The site on this DUF1488 family protein posed a mixed chemical problem. A helical face set charged side chains among histidine and tyrosine rings, while the neighbouring strands and loops offered backbone groups, small hydrophobic patches and closely spaced charges of both signs. An antibody Fv had to cover the nonpolar surfaces without stranding the polar ones.

Target sequence: MNPQPKTGPVDVIRDGALKATIWENEGENGVYFSTVLARTYEDTDGRLRDTHSFTGSDLLRVAELARRAYEHVSEYRAALNHQHKADPDESLRDEYQHAM

Starting Fv: VH: EVQLVQSGAEVKKPGASVKVSCKASGYNFTSFSIYWVRQAPGQGLEWIGEIYPKGGYTNFNEKFKSRATLTVDTSTSTAYLELSSLRSEDTAVYYCARLFLDFYWGQGTLVTVSS VL: DIQMTQSPSSLSASVGDRVTITCKASQNVNGVLAWFQQKPGKAPKGLIRSASTLASGVPSRFSGSGSGTDFTLTISSLQPEDFATYYCQQYYSESWTFGQGTKVEIK

The predicted pose of the binder on its target:
Amino acid sequence: MNPQPKTGPVDVIRDGALKATIWENEGENGVYFSTVLARTYEDTDGRLRDTHSFTGSDLLRVAELARRAYEHVSEYRAALNHQHKADPDESLRDEYQHAM
Amino acid sequence: EVQLVQSGAEVKKPGASVKVSCKASGYNFTSFSIYWVRQAPGQGLEWIGEIYPKGGYTNFNEKFKSRATLTVDTSTSTAYLELSSLRSEDTAVYYCARLFLDFYWGQGTLVTVSS
Amino acid sequence: DIQMTQSPSSLSASVGDRVTITCKASQNVNGVLAWFQQKPGKAPKGLIRSASTLASGVPSRFSGSGSGTDFTLTISSLQPEDFATYYCQQYYSESWTFGQGTKVEIK
Repeated sequence: MNPQPKTGPVDVIRDGALKATIWENEGENGVYFSTVLARTYEDTDGRLRDTHSFTGSDLLRVAELARRAYEHVSEYRAALNHQHKADPDESLRDEYQHAM
Repeated sequence: EVQLVQSGAEVKKPGASVKVSCKASGYNFTSFSIYWVRQAPGQGLEWIGEIYPKGGYTNFNEKFKSRATLTVDTSTSTAYLELSSLRSEDTAVYYCARLFLDFYWGQGTLVTVSS
Repeated sequence: DIQMTQSPSSLSASVGDRVTITCKASQNVNGVLAWFQQKPGKAPKGLIRSASTLASGVPSRFSGSGSGTDFTLTISSLQPEDFATYYCQQYYSESWTFGQGTKVEIK
């Protein structure tokens, strides 16, 4: 019997086999986002699997995926704030962070 | 009010090429991929590929990889799909889409390939 | 490629009926699945993302559930505007794939 269904990730961004998967979570202080960085490979049975081990040549591409994920999360937070109740201080902080 | 507005219908002969445009507005064009999907008459949806405008990264459905070219023009916020060596089975409505929080689809471009 | 198989291919239902459409993936898609509604001559319209998250403006009678390889779209009380074709789509792998569609018709 499978466990209760979970909300799927809100985004998957890729560079070939490398990917960043973005999850939305409920925490004590509201919604937060977590990102899983992985490399997808095919096992001996032909099924897709993920590993968190990266070769040296992967590292700069993983860094770029992390930067992209950060920008996506920033836009997700802006969209959520617009839908509910915008916190003026949070809105200013988000703009400041993006400008830096 | 994100909008994706596509170019008009095309009629082509077998062996020709077609280039469909998708002009985006209402968001930061370079931050998000544009996806291309087609639908033959009476058939389901078929993914063609994606392009990420910043840096020009692309992924393709293997079926189209040898014939499809995806490009962008960031100065006009426009994405392009070019499909070469057209055959009658390429007759379809071609859609561009942006998939992020909300789904935004272009209105579709009918491409008819007939002799 | 990950194959997506919908069931049924078509169904007939009356206004007010509870409608359930299933989508089975050939391997685990880790909840990275969307549902679309399409009416004749129109572009698809997003209903569900991430297996269960309702898109903005979609009525609450629509819901999505499932995990792993098995997913379900449910319409709790079918309305006249819900007669359409419904597609599932995985975007877990590099290559997106769609189910073949389920046509929901008036009985």

Every structure and outcome here was computed, not measured in an assay. Numbering is sequential along each chain and follows no antibody scheme. Binder residues are marked heavy or light; all others are the target's. Each step was built on and compared with the reference, the best design up to that point.

## Step 1: heavy 32

Per the model, heavy Phe32 to Tyr probably impaired recognition of the target. The phenyl ring in CDR-H1 had rested against His72 and Glu75, but the variant could not be placed reliably. The added hydroxyl may have been hard to accommodate there.

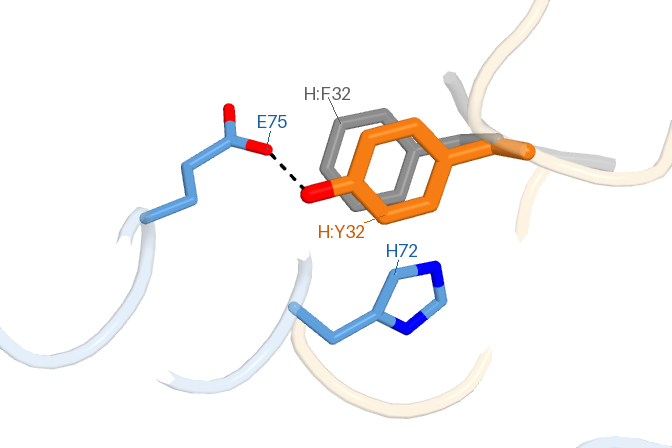
Heavy Phe32 to Tyr near His72 and Glu75, with the old side chain gray, the new one orange and target residues blue. Only one of the repeated predictions is pictured each time, with dashes for its possible hydrogen bonds; a bond that most other predictions lack is treated as absent in the text.

## Step 2: heavy 32

Heavy Phe32 to Trp was a predicted improvement and became the reference. The indole kept His72 and Glu75 and also reached Tyr76, suggesting that a broader ring covered the helix better. In CDR-H3, heavy Phe100 moved from the helix to Asp11, while heavy Leu101 gained contact with Glu75 and a backbone hydrogen bond to Tyr76.

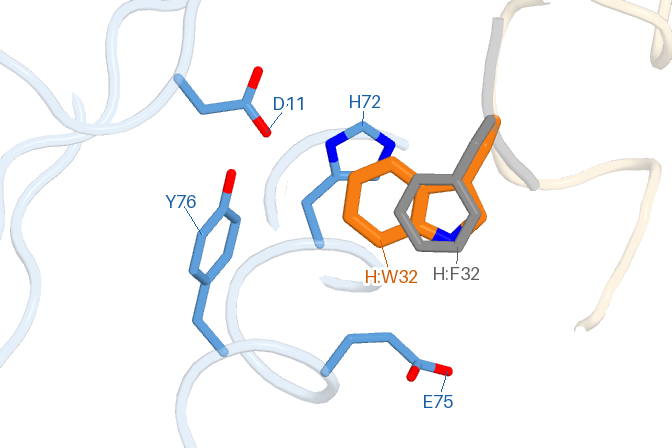
Heavy Phe32 to Trp with Asp11, His72, Glu75 and Tyr76.

## Step 3: light 27

The light Gln27 to Asp variant was expected to be less able to bind. This CDR-L1 position kept its hydrogen bond to the Leu48 backbone. New hydrogen bonds formed elsewhere, but heavy Leu101 lost Glu75 and light Tyr91 lost Val12, so any cost was probably indirect.

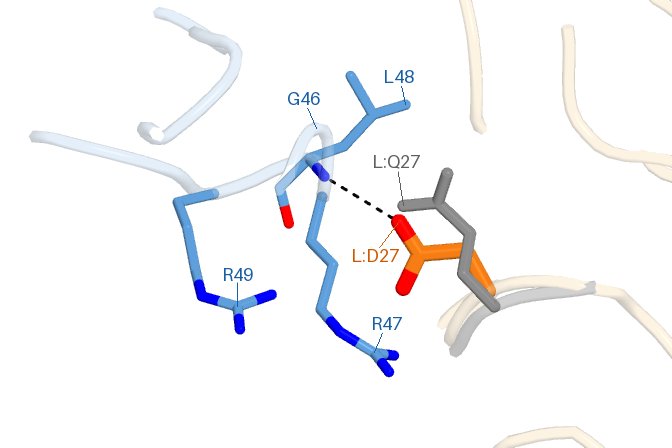
Light Gln27 to Asp beside Gly46, Arg47, Leu48 and Arg49.

## Step 4: heavy 57 and 100, light 50 and 93

Versus the reference, heavy Tyr57 to Lys, heavy Phe100 to Leu, light Ser50 to Ala and light Ser93 to Thr were together predicted to bind worse. The lysine formed a salt bridge with Asp15, but lay near the like-charged Arg61 and gave up tyrosine's hydrogen bond to Gly16. The alanine could not reproduce serine's bond to the Pro9 backbone. Either loss might have contributed.

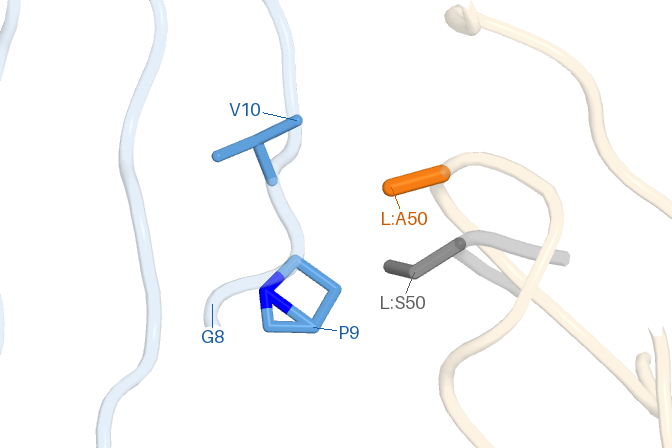
Light Ser50 to Ala with Gly8, Pro9 and Val10.

## Step 5: heavy 31 and 52, light 50 and 93

Per the model, heavy Ser31 to Thr, heavy Tyr52 to Gln, light Ser50 to Leu and light Ser93 to Glu probably impaired recognition severely. No dependable complex emerged. The set removed a ring from beside Arg68 and put bulk where a small hydroxyl had bonded to Pro9, but no single cause could be assigned.

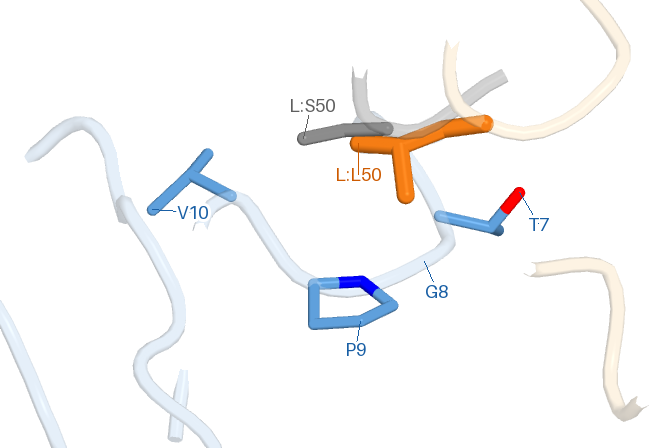
Light Ser50 to Leu near Thr7, Gly8, Pro9 and Val10.

## Step 6: heavy 52

Heavy Tyr52 to Phe was a large predicted regression. This CDR-H2 tyrosine had leaned on Arg68 and hydrogen-bonded to Arg67. Without its hydroxyl the binder's placement became uncertain, suggesting that this reference depended on the bond.

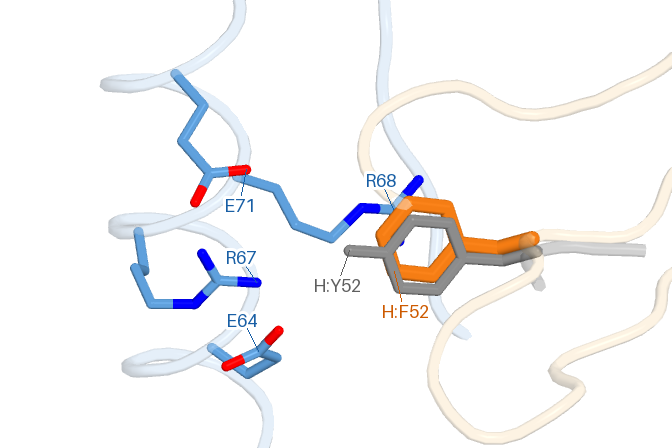
Heavy Tyr52 to Phe among Glu64, Arg67, Arg68 and Glu71.

## Step 7: heavy 101, light 31, 91 and 93

The variant with heavy Leu101 to Arg, light Gly31 to Val, light Tyr91 to Leu and light Ser93 to Gly was expected to be far less able to bind. It found no convincing position on the target. A charge had replaced the leucine against Glu75 and Tyr76, and the ring over Val12 was gone; both were plausible liabilities.

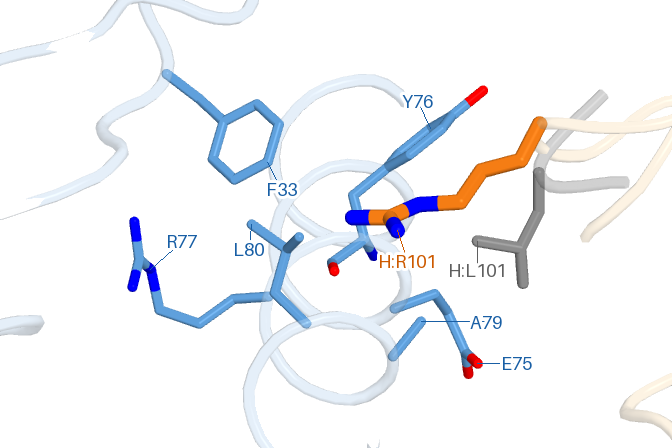
Heavy Leu101 to Arg, laid onto the earlier design's pose, near Glu75, Tyr76, Ala79 and Leu80.

## Step 8: heavy 57, light 54, 56 and 94

Versus the reference, heavy Tyr57 to Asp, light Leu54 to Ile, light Ser56 to Arg and light Glu94 to Val were predicted to bind worse. The short aspartate lost tyrosine's hold on Arg14, Asp15 and Gly16, and the valine kept Arg14 but not Gly16. The other two positions stayed clear of the target, so thinner coverage around Gly16 seemed the likelier cause.

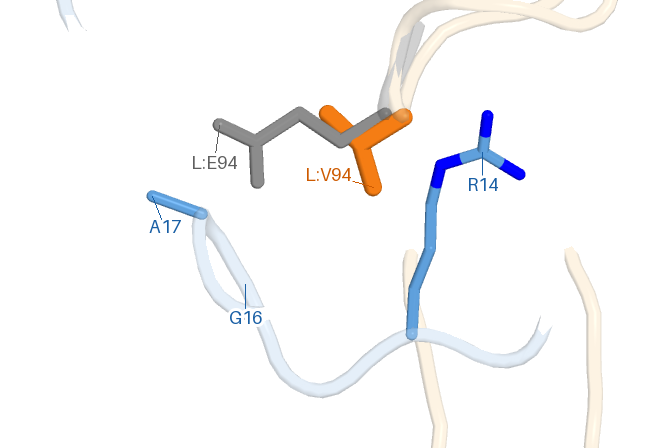
Light Glu94 to Val with Arg14, Gly16 and Ala17.

## Step 9: light 27 and 32

Per the model, light Gln27 to Asp with light Val32 to Ala probably enhanced recognition, and the pair entered the reference. The aspartate added contact with Arg47, and the alanine settled against Pro9, which valine had only grazed. The binder shifted: heavy Asn28 and heavy Tyr52 gained hydrogen bonds to Glu75 and Glu71 respectively, while heavy Trp32 left His72. Since the aspartate alone had fared worse, the smaller alanine probably allowed this fit, by itself or in combination.

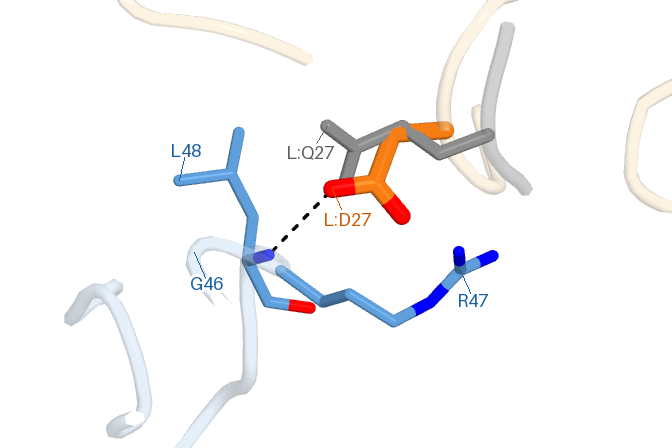
Light Gln27 to Asp with Gly46, Arg47 and Leu48.

## Step 10: heavy 52, light 32

Heavy Tyr52 to Thr with light Ala32 to Val was a large predicted regression, leaving no trustworthy arrangement of the complex. Threonine was unlikely to span Arg68, Glu71 and His72 as the ring had, and valine restored bulk beside Pro9. Their effects could not be separated.

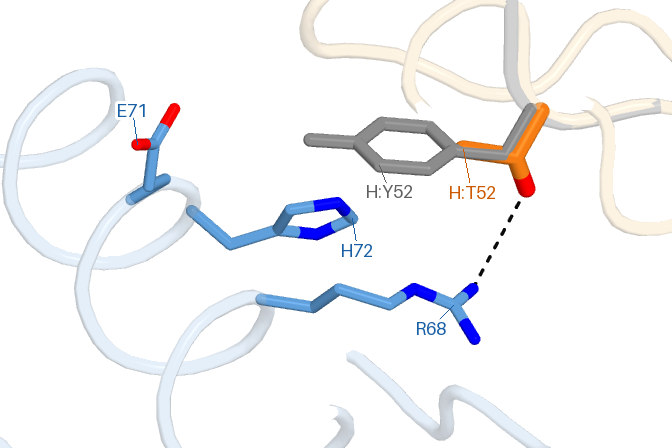
Heavy Tyr52 to Thr near Arg68, Glu71 and His72.

## Step 11: heavy 100 and 104

The variant with heavy Phe100 to Thr and heavy Tyr104 to Leu was expected to be less able to bind. Threonine no longer reached Asp11, and heavy 104 made no lasting contact in either form. The binder slid, losing the hydrogen bonds gained in step 9, perhaps because the CDR-H3 rings had braced it.

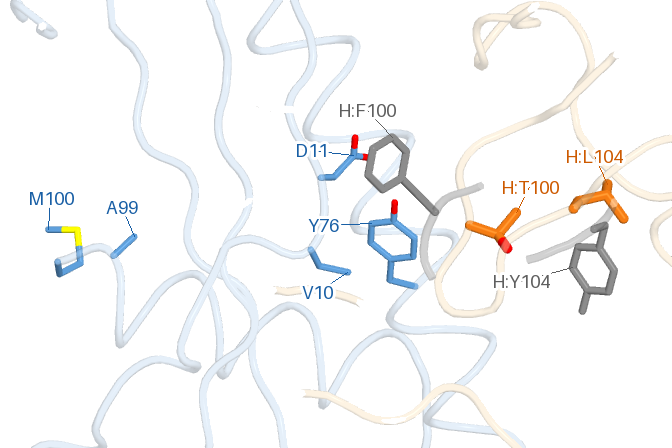
Heavy Phe100 to Thr and heavy Tyr104 to Leu, with Val10, Asp11 and Tyr76 among the target residues drawn.

## Step 12: heavy 57, light 93

Versus the reference, heavy Tyr57 to Glu with light Ser93 to Phe was predicted to bind about equally well, and was not kept. The glutamate gave up Glu64 and Arg68. The phenylalanine, replacing a marginal serine in CDR-L3, lay against Thr40 and Leu48 and made a backbone hydrogen bond to Arg14. Gains and losses may have cancelled as the binder shifted.

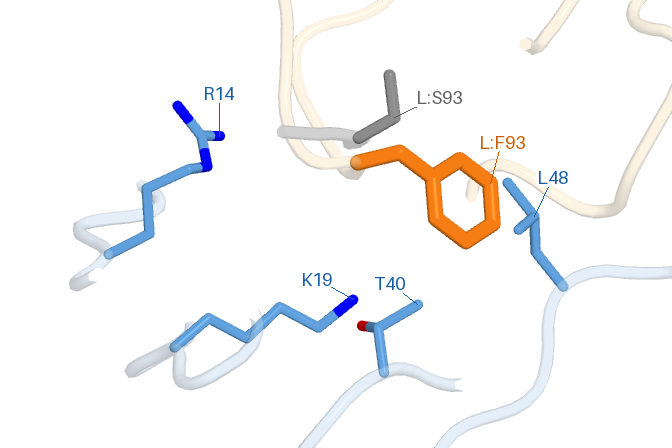
Light Ser93 to Phe with Arg14, Lys19, Thr40 and Leu48.

## Step 13: heavy 54, 101 and 104, light 92

Per the model, heavy Lys54 to Trp, heavy Leu101 to Ile, heavy Tyr104 to Leu and light Tyr92 to Gln probably impaired recognition severely. The binder docked differently. The tryptophan found Asp15, Glu64, Leu65 and Arg68, and the isoleucine covered more helix. However, the salt bridge to Glu71 vanished, as did the bonds from light 92 to Arg14, Lys19 and Asp50. Extra packing apparently did not replace those polar anchors.

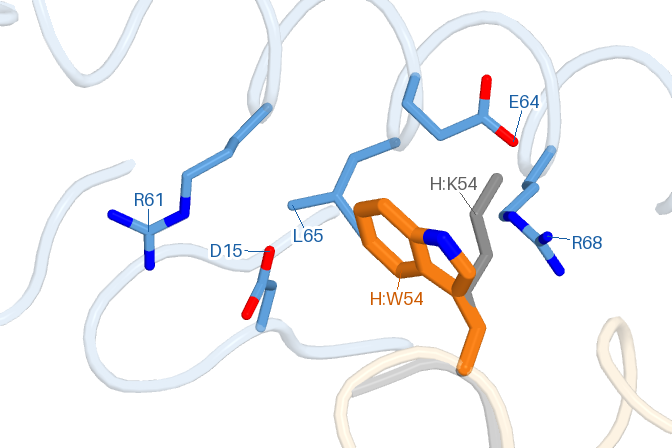
Heavy Lys54 to Trp, with the old binder laid onto the new pose, near Asp15, Glu64, Leu65 and Arg68.

## Step 14: heavy 57, light 91, 92 and 94

Heavy Tyr57 to Trp, light Tyr91 to Phe, light Tyr92 to Trp and light Glu94 to Gln together gave a predicted regression. The glutamine preserved the old contacts. The new rings still touched the target, but hydrogen bonds to Glu64, Pro9, Lys19 and Asp50 disappeared with the tyrosine hydroxyls, a plausible shared cost.

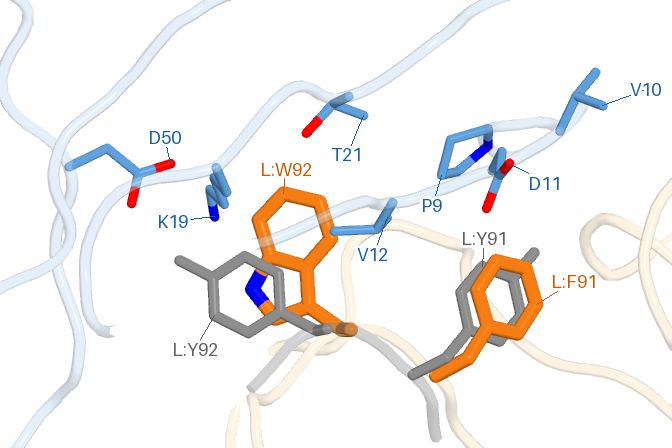
Light Tyr92 to Trp and light Tyr91 to Phe near Pro9, Asp11, Val12, Lys19 and Asp50.

## Step 15: heavy 52

The heavy Tyr52 to Phe variant was expected to be about as able to bind as the reference, which stayed unchanged. The ring kept His72 but lost Arg68 and the hydrogen bond to Glu71. The same mutation had been very costly in step 6, so the hydroxyl's value apparently depended on how the binder sat.

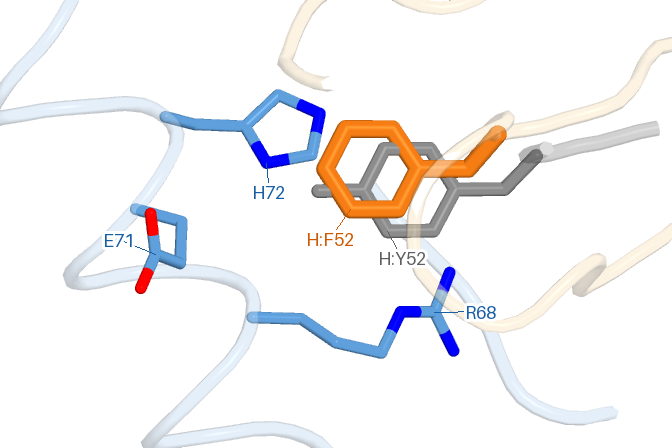
Heavy Tyr52 to Phe with Arg68, Glu71 and His72.

## Step 16: heavy 29

Versus the reference, heavy Phe29 to Ser was predicted to bind about equally well, and was not adopted. Neither side chain engaged the target, consistent with the lack of effect.

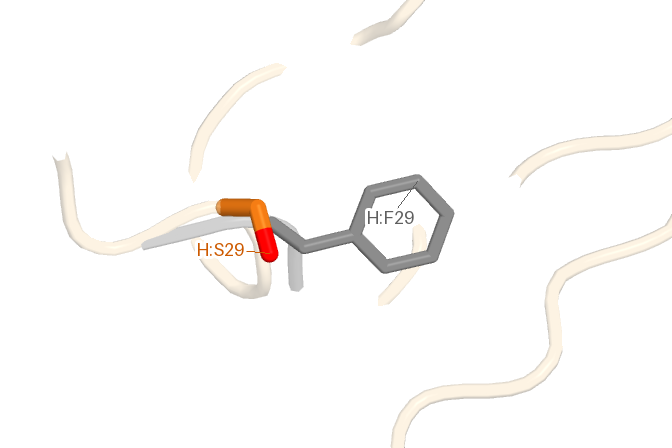
Heavy Phe29 to Ser, with no target residue close enough to draw.

## Step 17: heavy 32, light 94

Per the model, heavy Trp32 to Phe with light Glu94 to Val probably impaired recognition. The smaller ring lost Tyr76, although heavy Phe100 picked it up, and the valine again lost Gly16. This agreed with step 2 without isolating either mutation.

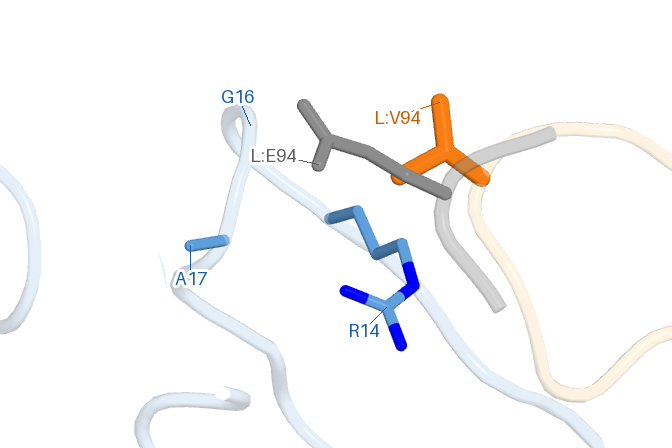
Light Glu94 to Val beside Arg14, Gly16 and Ala17.

## Step 18: heavy 29 and 52, light 27 and 92

Heavy Phe29 to Ser, heavy Tyr52 to Phe, light Asp27 to Asn and light Tyr92 to Glu gave a predicted improvement and became the reference. The glutamate kept the backbone bond to Arg14 and formed salt bridges with Arg14 and Lys19, despite the nearby Asp50. The asparagine, whose amide can donate hydrogen bonds, engaged the backbones of Gly46 and Leu48. Both heavy mutations had been neutral alone, which pointed toward the light pair, though neither was tested singly.

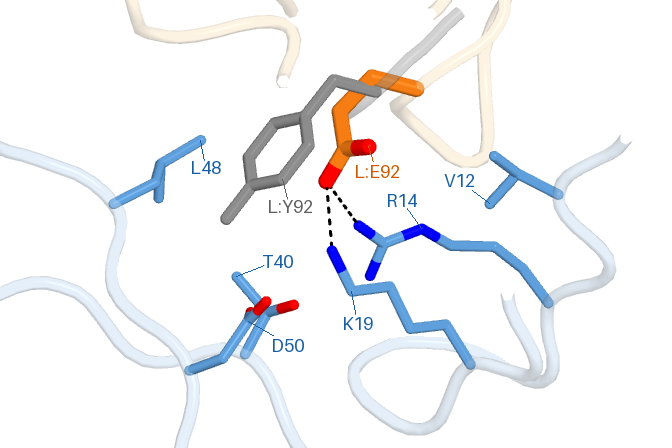
Light Tyr92 to Glu among Arg14, Lys19, Leu48 and Asp50.

## The final design

The step 18 design was the best overall, predicted to bind far better than the start, with moderate confidence in its interface. It carried heavy Ser29, Trp32 and Phe52, and light Asn27, Ala32 and Glu92.

Final Fv: VH: EVQLVQSGAEVKKPGASVKVSCKASGYNSTSWSIYWVRQAPGQGLEWIGEIFPKGGYTNFNEKFKSRATLTVDTSTSTAYLELSSLRSEDTAVYYCARLFLDFYWGQGTLVTVSS VL: DIQMTQSPSSLSASVGDRVTITCKASNNVNGALAWFQQKPGKAPKGLIRSASTLASGVPSRFSGSGSGTDFTLTISSLQPEDFATYYCQQYESESWTFGQGTKVEIK

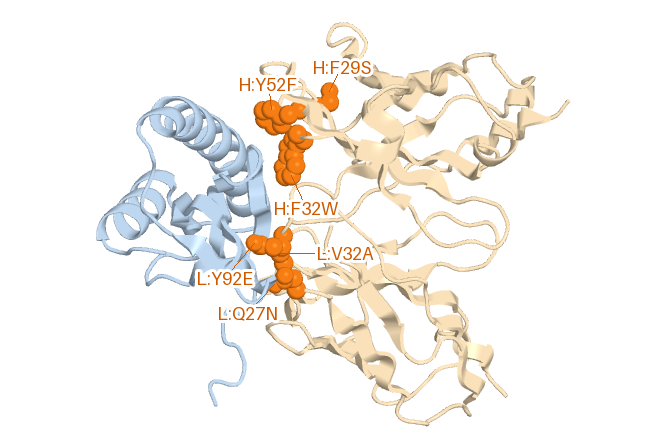
The final complex, target pale blue and binder pale orange, with side chains that differ from the start as orange spheres.

## What the predictions favored

On the helix, the predictions favored tryptophan at heavy 32 over Glu75, Tyr76 and Ala79, the clearest gain from a single mutation. Beside it they retained a ring at heavy 52 against Glu71 and His72, lysine at heavy 54 for Glu71, and hydrophobic heavy Phe100 and Leu101 around Tyr76.

On the strands and loops, they favored small residues at light 32 and 50 near Pro9, with hydroxyls at light 50 and 91 to bond its backbone. The best design also placed an amide at light 27 toward Gly46 and Leu48, and glutamates at light 92 and 94 toward Arg14, Lys19 and Gly16. Most of these preferences rested on grouped mutations.

The predictions argued against tyrosine at heavy 32, nonaromatic residues at heavy 52 or 100, valine at light 94, and trading polar anchors for bulk. They also showed that a mutation judged in one binding arrangement could fare differently in another.